# A nanobody against a bacterial nucleotidyl transferase domain

The target is a bacterial polymerase nucleotidyl transferase domain-containing protein, possibly just one domain of it: MPRLEKREEILEKLGELKPLLKQEYGVVKLGLFGSVAWGDNTEDSDVDILIEVQRPKFTLFDFVGLKQFLEEKLNCKVDLVMERAIKPRLRKSIFSEVIYV

The starting nanobody: QVQLQESGGGLVQPGGSLRLSCIASGRTFSINAMGWFRQVPGKERTFVSGIELDDGDSYYVNSVKGRFTISRDRAKNTVYLQMNSLKPEDTAVYYCAAEDDEIWEFYWGQGTQVTVSS

The predicted pose of the binder on its target:
């Protein structure tokens, strides 16, 4: 049986954060993927989060700052992925499993 | 291809001030932003502050807002971090970082120790 307790907790928190992320970082899409989304995570699993940003300038410093913000708010290690930085061969697999909030 | 050299670290009492400097050299034409991270032994390197070299937009982690000020000298490919009202929890090795637009990666300096102790 998939473990869905952490998935639902993370999705709820991401949904609550989405308006702030749009305002402060220009995030227009926010989703969960990977082991937590499938329910086969462990206690130590990273939380895989996909973002799509629409803002004139979004630097690597913005990315690192956002990652640290999410880790603080979710109290777990976050693997943050920008949509435009996904390697072409991985796009289909990631987009097939992502759960957007 | 890019080298970063930090300076300005040291030992200071709580409430004191230090100014860090970082000079970038080598192939710097694609460097568009520079900044500072810090690392406490046994923990991951964390973001402190960054500045965009073209327009001066600056970023700070919440714990240093109002106490640290980042600035740059575009002519010298240099950034500065003015650290005021230092606290013991600011004790760390501070690393300069430079963002390269072409590779979406940081170049790193060697680090400079900042110790805040009474």
């Amino acid at each position: 049986m998939p473990r869905l307790e952490k998935r639902e907790e993370i999705l709820e928190k991401l949904g609550e954060l989405k308006p702030l992320l749009k305002q402060e970082y220009g995030v227009v899409k926010l989703g969960l993927f990977g082991s937590v989304a499938w329910g086969d995570n462990t206690e130590d699993s990273d939380v895989d989060i996909l973002i799509e940003v629409q803002r004139p300038k979004f630097t690597l410093f913005d990315f690192v700052g956002l990652k640290q913000f999410l880790e603080e708010k979710l109290n777990c290690k976050v693997d943050l992925v920008m949509e435009r930085a996904i390697k072409p061969r991985l796009r289909k697999s990631i987009f097939s499993e992502v759960i957007y909030v | 291809q890019v080298q970063l050299q930090e300076s300005g670290g040291g030992l200071v009492q709580p409430g004191g001030s230090l100014r860090l400097s970082c000079i970038a050299s080598g192939r710097t034409f694609s460097i568009n932003a520079m900044g500072w991270f810090r690392q406490v032994p046994g923990k991951e390197r964390t973001f402190v502050s960054g500045i965009e070299l073209d327009d001066g937009d600056s970023y700070y982690v919440n714990s240093v807002k109002g106490r640290f000020t980042i600035s740059r000298d575009r002519a010298k490919n240099t950034v500065y971090l003015q650290m005021n009202s230092l606290k013991p929890e600011d004790t760390a090795v501070y690393y300069c970082a430079a963002e390269d637009d072409e590779i979406w990666e940081f170049y790193w300096g060697q680090g400079t120790q900042v110790t805040v102790s009474s």

The site centred on the target's largely hydrophobic helical stretch from L60 to F69, with loop residues R55, K57, F58 and T59 and helical E24 and Y25 nearby. All structures and outcomes here were computed, and none was measured. Numbering is sequential along each chain, not an antibody scheme. Each trial edited the incumbent, the best design so far.

## Trial 1: E52I/Y59K

E52I/Y59K in CDR2 brought a large predicted gain and became the incumbent. The starting nanobody had lacked a reliable pose. Now I52 lay against target K57 and T59, while K59 formed a salt bridge with target D62, hydrogen-bonded to the E24 backbone and rested on Y25. Lysine plausibly suited this acidic spot despite target R55 nearby, but neither edit was isolated.

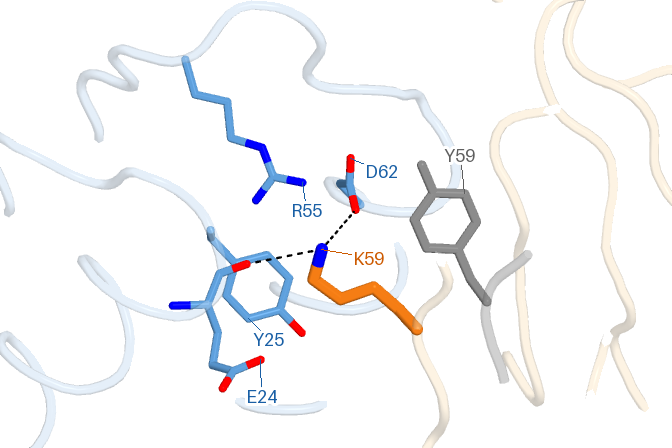
Y59K beside target E24, Y25, R55 and D62, with the old side chain gray, the new one orange and target residues blue. In every panel, a dashed line is a polar contact in that particular model; the text goes by what most predictions agree on, which may be fewer bonds.

## Trial 2: K59Y/F106Y

K59Y/F106Y was predicted to be severely damaging, and no dependable pose remained. One edit removed the charge facing target D62; the other added a hydroxyl to a CDR3 ring set against target L60, F61 and V64. Either could have been responsible.

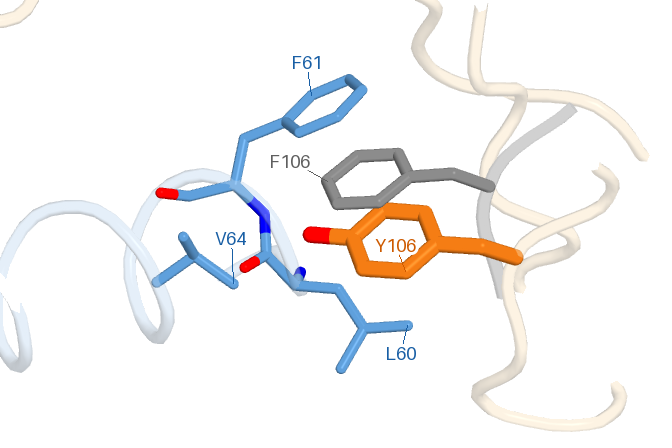
F106Y with target L60, F61 and V64.

## Trial 3: W104E/F106T

A large predicted loss followed W104E/F106T in CDR3, leaving the placement uncertain. W104 had covered target T59, L60 and F63, and F106 had covered L60, F61 and V64. Smaller, polar replacements for both rings probably gave up too much hydrophobic contact.

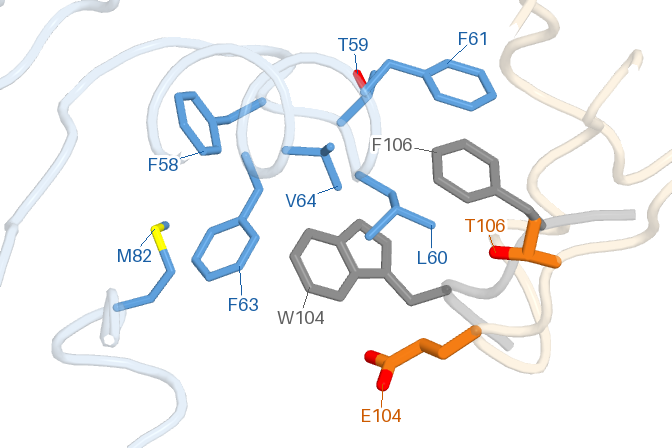
W104E/F106T with target F58, T59, L60, F61, F63, V64 and M82.

## Trial 4: A97L

A97L, at the base of CDR3, was predicted to be highly damaging on its own. The alanine had sat against target F61, and with leucine no convincing pose emerged. Although still hydrophobic, the larger side chain likely took space that F61 needed.

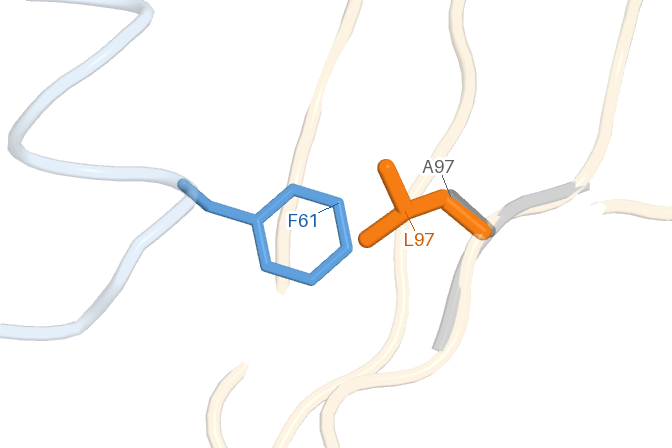
A97L laid onto the earlier design's pose, with target F61.

## Trial 5: F106A

F106A gave a clear predicted loss. Where phenylalanine had met target L60, F61 and V64, alanine only grazed L60. The complex still formed in the model, suggesting that the ring strengthened the interface without being indispensable.

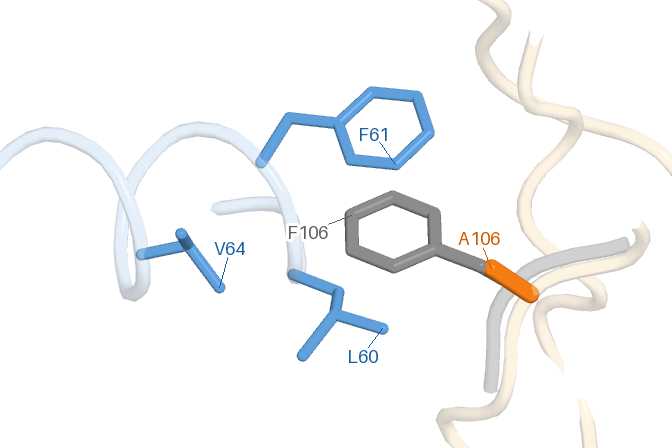
F106A with target L60, F61 and V64.

## Trial 6: D57E/D101P

D57E/D101P was predicted to be advantageous and was carried forward. In CDR2, glutamate kept the aspartate's salt bridge to target R55, while CDR3 position 101 made no lasting target contact before or after. The contacts did not explain the gain, though proline may have stiffened the loop.

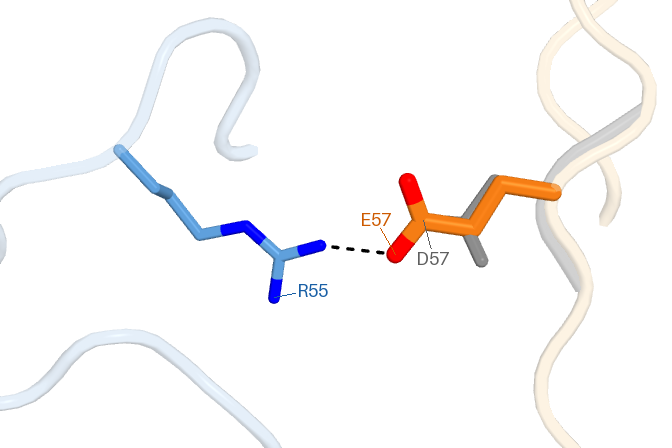
D57E with target R55.

## Trial 7: E99R/F106A

For E99R/F106A the predicted loss was large, with no settled pose. E99 in CDR3 had lain along target T59, L60 and F61 and hydrogen-bonded to the L60 backbone. Arginine cannot accept such a bond through its side chain, which may explain why the pair fared worse than F106A alone had earlier.

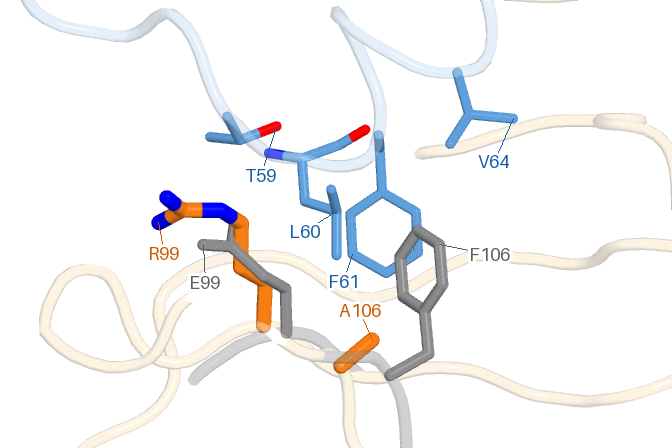
E99R/F106A with target T59, L60, F61 and V64.

## Trial 8: G50R

G50R in CDR2 produced a predicted gain and became the incumbent. Glycine had hardly reached target F61; arginine lay against it and formed a salt bridge with D62, apparently suiting an aromatic ring beside an acid. Framework T46 also gained contact with target Q68, while binder I52, D54 and F106 lost contacts with target T59, K57 and V64, respectively.

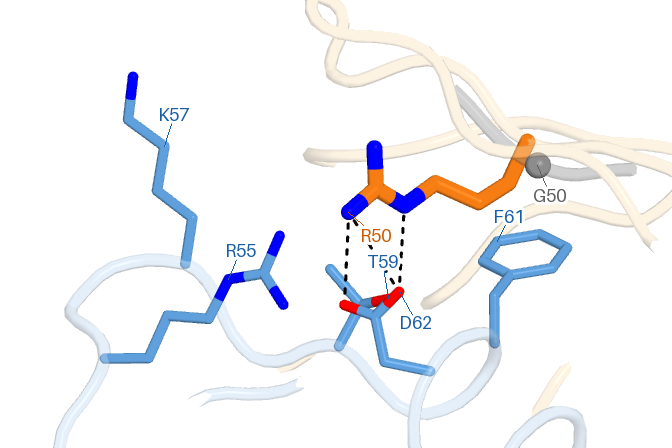
G50R with target R55, K57, T59, F61 and D62.

## Trial 9: I52P/E99P

I52P/E99P was predicted to be strongly damaging. Position 52 lost its light touch on target K57 and T59. P99 kept contact with target F61 but gave up T59, L60 and the backbone hydrogen bond. Binder K59 and W104 also lost contacts, and D54 replaced D55 as partner to target K57. The missing hydrogen bond was a plausible cause, as was loop distortion by either proline.

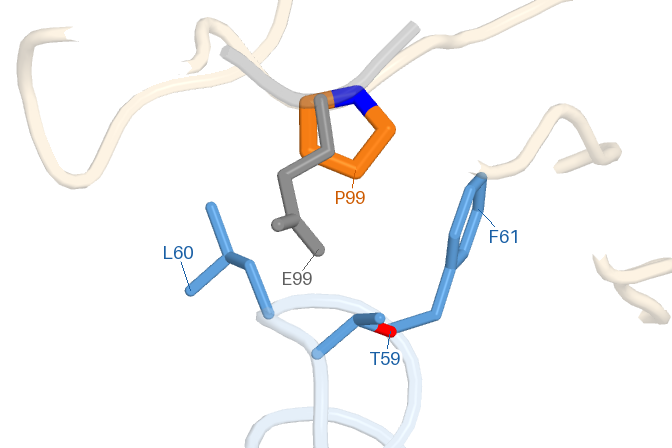
E99P with target T59, L60 and F61.

## Trial 10: R50G/K59Y

Reverting both positions with R50G/K59Y caused a large predicted loss, and the pose became unreliable. R50 had paired with target D62, and K59 by now with target E24. Glycine at 50 had supported a pose earlier, so suspicion fell mainly on losing the lysine.

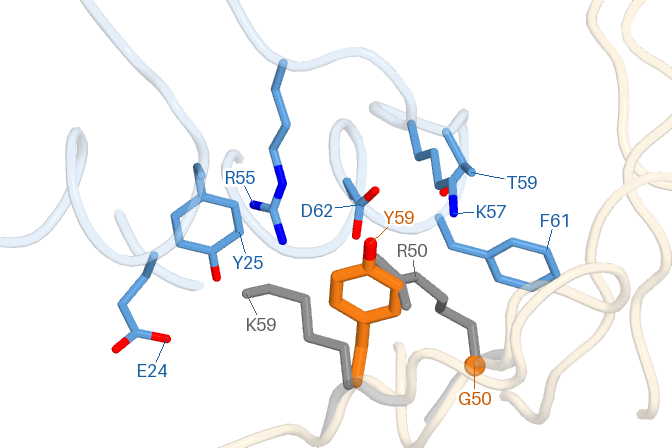
R50G/K59Y laid onto the earlier design's pose, with target E24, Y25, R55, K57, T59, F61 and D62.

## Trial 11: I52M/E57R

I52M/E57R was predicted to be tolerated, and the incumbent stayed. Methionine met target K57 and T59 more fully than isoleucine had, and binder D54 regained its salt bridge to target K57. Binder E57 no longer had a steady partner, nor did arginine find one, which may explain why reversing the charge mattered little.

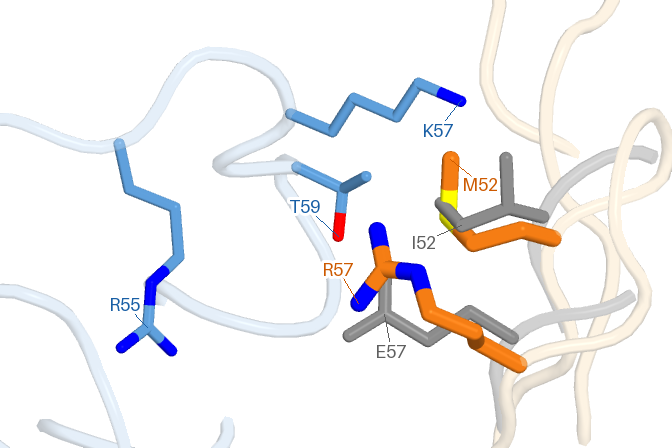
I52M/E57R with target R55, K57 and T59.

## Trial 12: M34I/W104D

M34I/W104D left the prediction essentially unchanged and was not kept. CDR1 position 34 brushed target F61 either way. W104 had spanned target F58, T59, L60, F63 and M82, whereas aspartate merely skimmed L60. The contacts did not explain this tolerance, a reminder that a broad contact need not be essential.

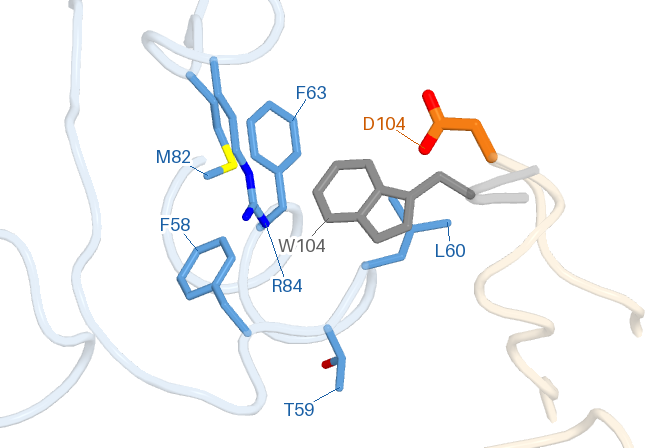
W104D with target F58, T59, L60, F63, M82 and R84.

## Trial 13: N32D/A33S

Neither gain nor loss was predicted for N32D/A33S in CDR1, and the incumbent stood. Position 32 lost a faint contact with target T59, while serine, still small, retained alanine's contact with F61. Binder F106 recovered target V64, and binder D55 lost its bridge to target K57.

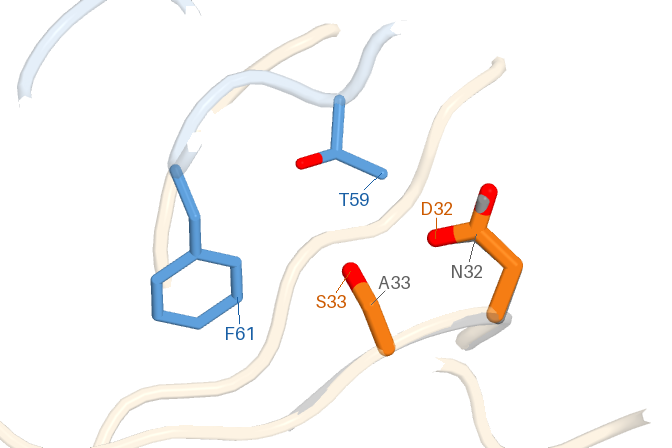
N32D/A33S with target T59 and F61.

## Trial 14: G35P/F106A

G35P/F106A was predicted to be damaging. Proline in CDR1 pressed on target F61 more than glycine had, and A106 kept F61 but lost L60. Binder A33, F47 and R50 all lost contact with F61, suggesting a disturbed pocket. New bonds from binder R45 to target Q68 and binder D54 to target K57 did not compensate.

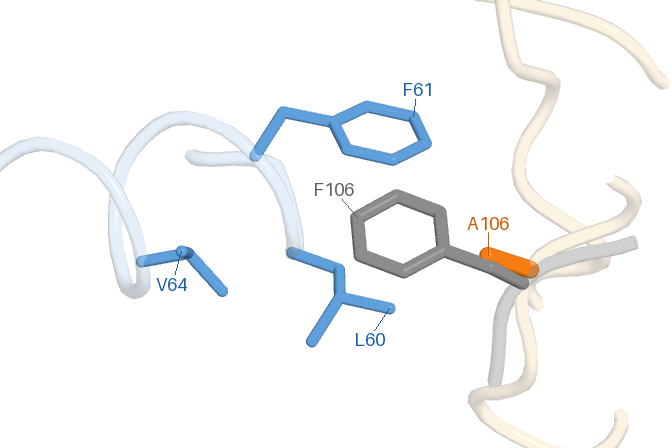
F106A with target L60, F61 and V64.

## Trial 15: I52E/A97W

With I52E/A97W came a large predicted loss and no trustworthy pose. Isoleucine had only lightly met target K57 and T59, whereas A97 lay directly against F61. Tryptophan probably crowded that ring, as leucine seemed to, although the glutamate may have contributed.

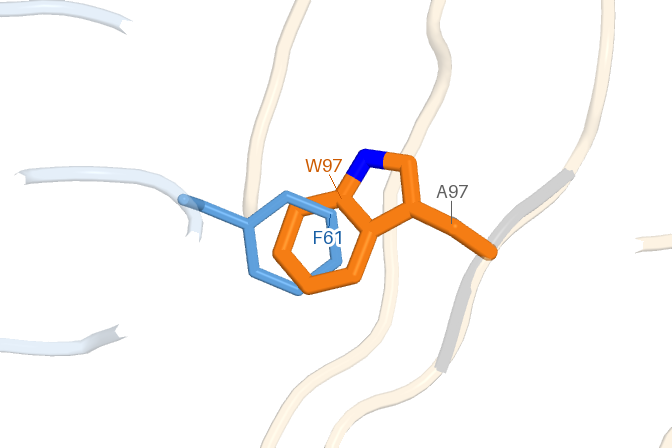
A97W laid onto the earlier design's pose, with target F61.

## Trial 16: A98V/E105R

A98V/E105R in CDR3 was predicted to be neutral and was set aside. Before and after, position 98 just grazed target F61 and position 105 target L60, while binder F106 regained target V64. Such marginal contacts apparently left room for added bulk and reversed charge.

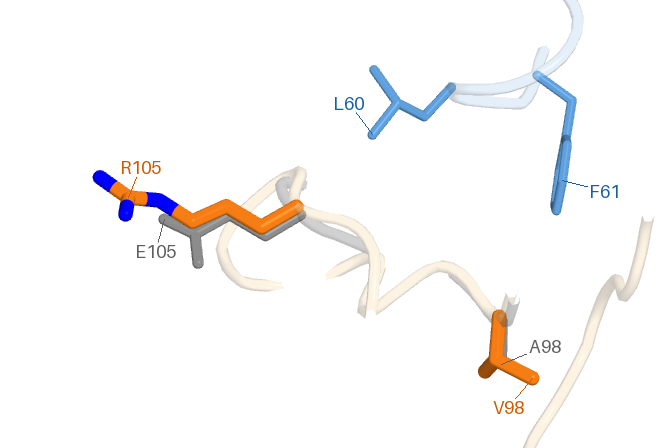
A98V/E105R with target L60 and F61.

## Trial 17: D55F

D55F in CDR2 was tolerated, with no predicted gain to displace the incumbent. A salt bridge to target K57 gave way to a ring lying against that lysine, and binder I52 gained contact with target T59. Nonpolar contact seemed able to stand in for the charge pair.

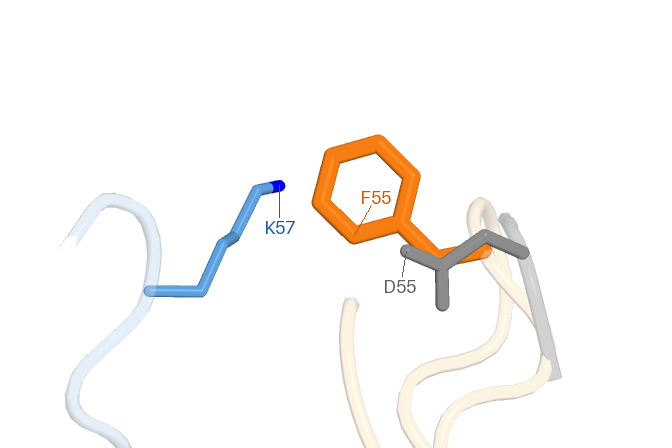
D55F with target K57.

## The final design

The best design came from trial 8 and carried G50R/E52I/D57E/Y59K/D101P, a large predicted gain over the start with a confidently modelled interface: QVQLQESGGGLVQPGGSLRLSCIASGRTFSINAMGWFRQVPGKERTFVSRIILDDGESKYVNSVKGRFTISRDRAKNTVYLQMNSLKPEDTAVYYCAAEDPEIWEFYWGQGTQVTVSS

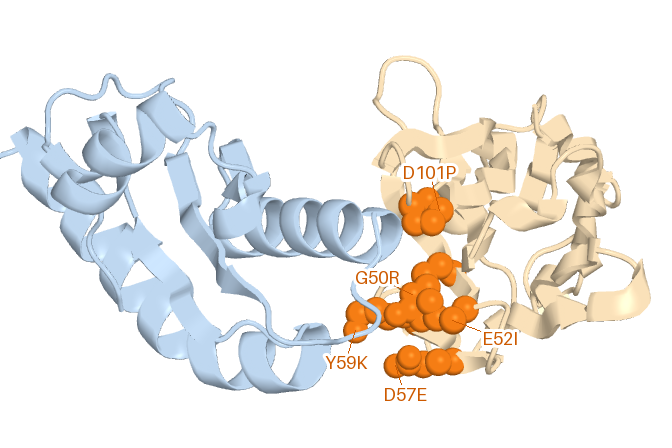
The final complex, target pale blue and binder pale orange, with side chains that differ from the start as orange spheres.

## What the target wants

The predictions favored a close-fitting pocket around target F61, lined by binder A33, F37, F47, R50, A97, E99 and F106. They favored a small residue at 97, phenylalanine at 106 against target L60 and F61, and glutamate at 99 bonding to the target's L60 backbone. Beside the pocket, they favored positive side chains: R50 for target D62 and K59 for target E24. The evidence for E99 and K59 came only from paired edits.

Binder positions 55, 57, 104 and 105 appeared permissive, and the modelled salt bridge from framework E44 to target K77 went untested. The predictions argued against bulk at binder position 97, trimming the ring at 106, replacing E99 with arginine or proline, and giving up the lysine at 59.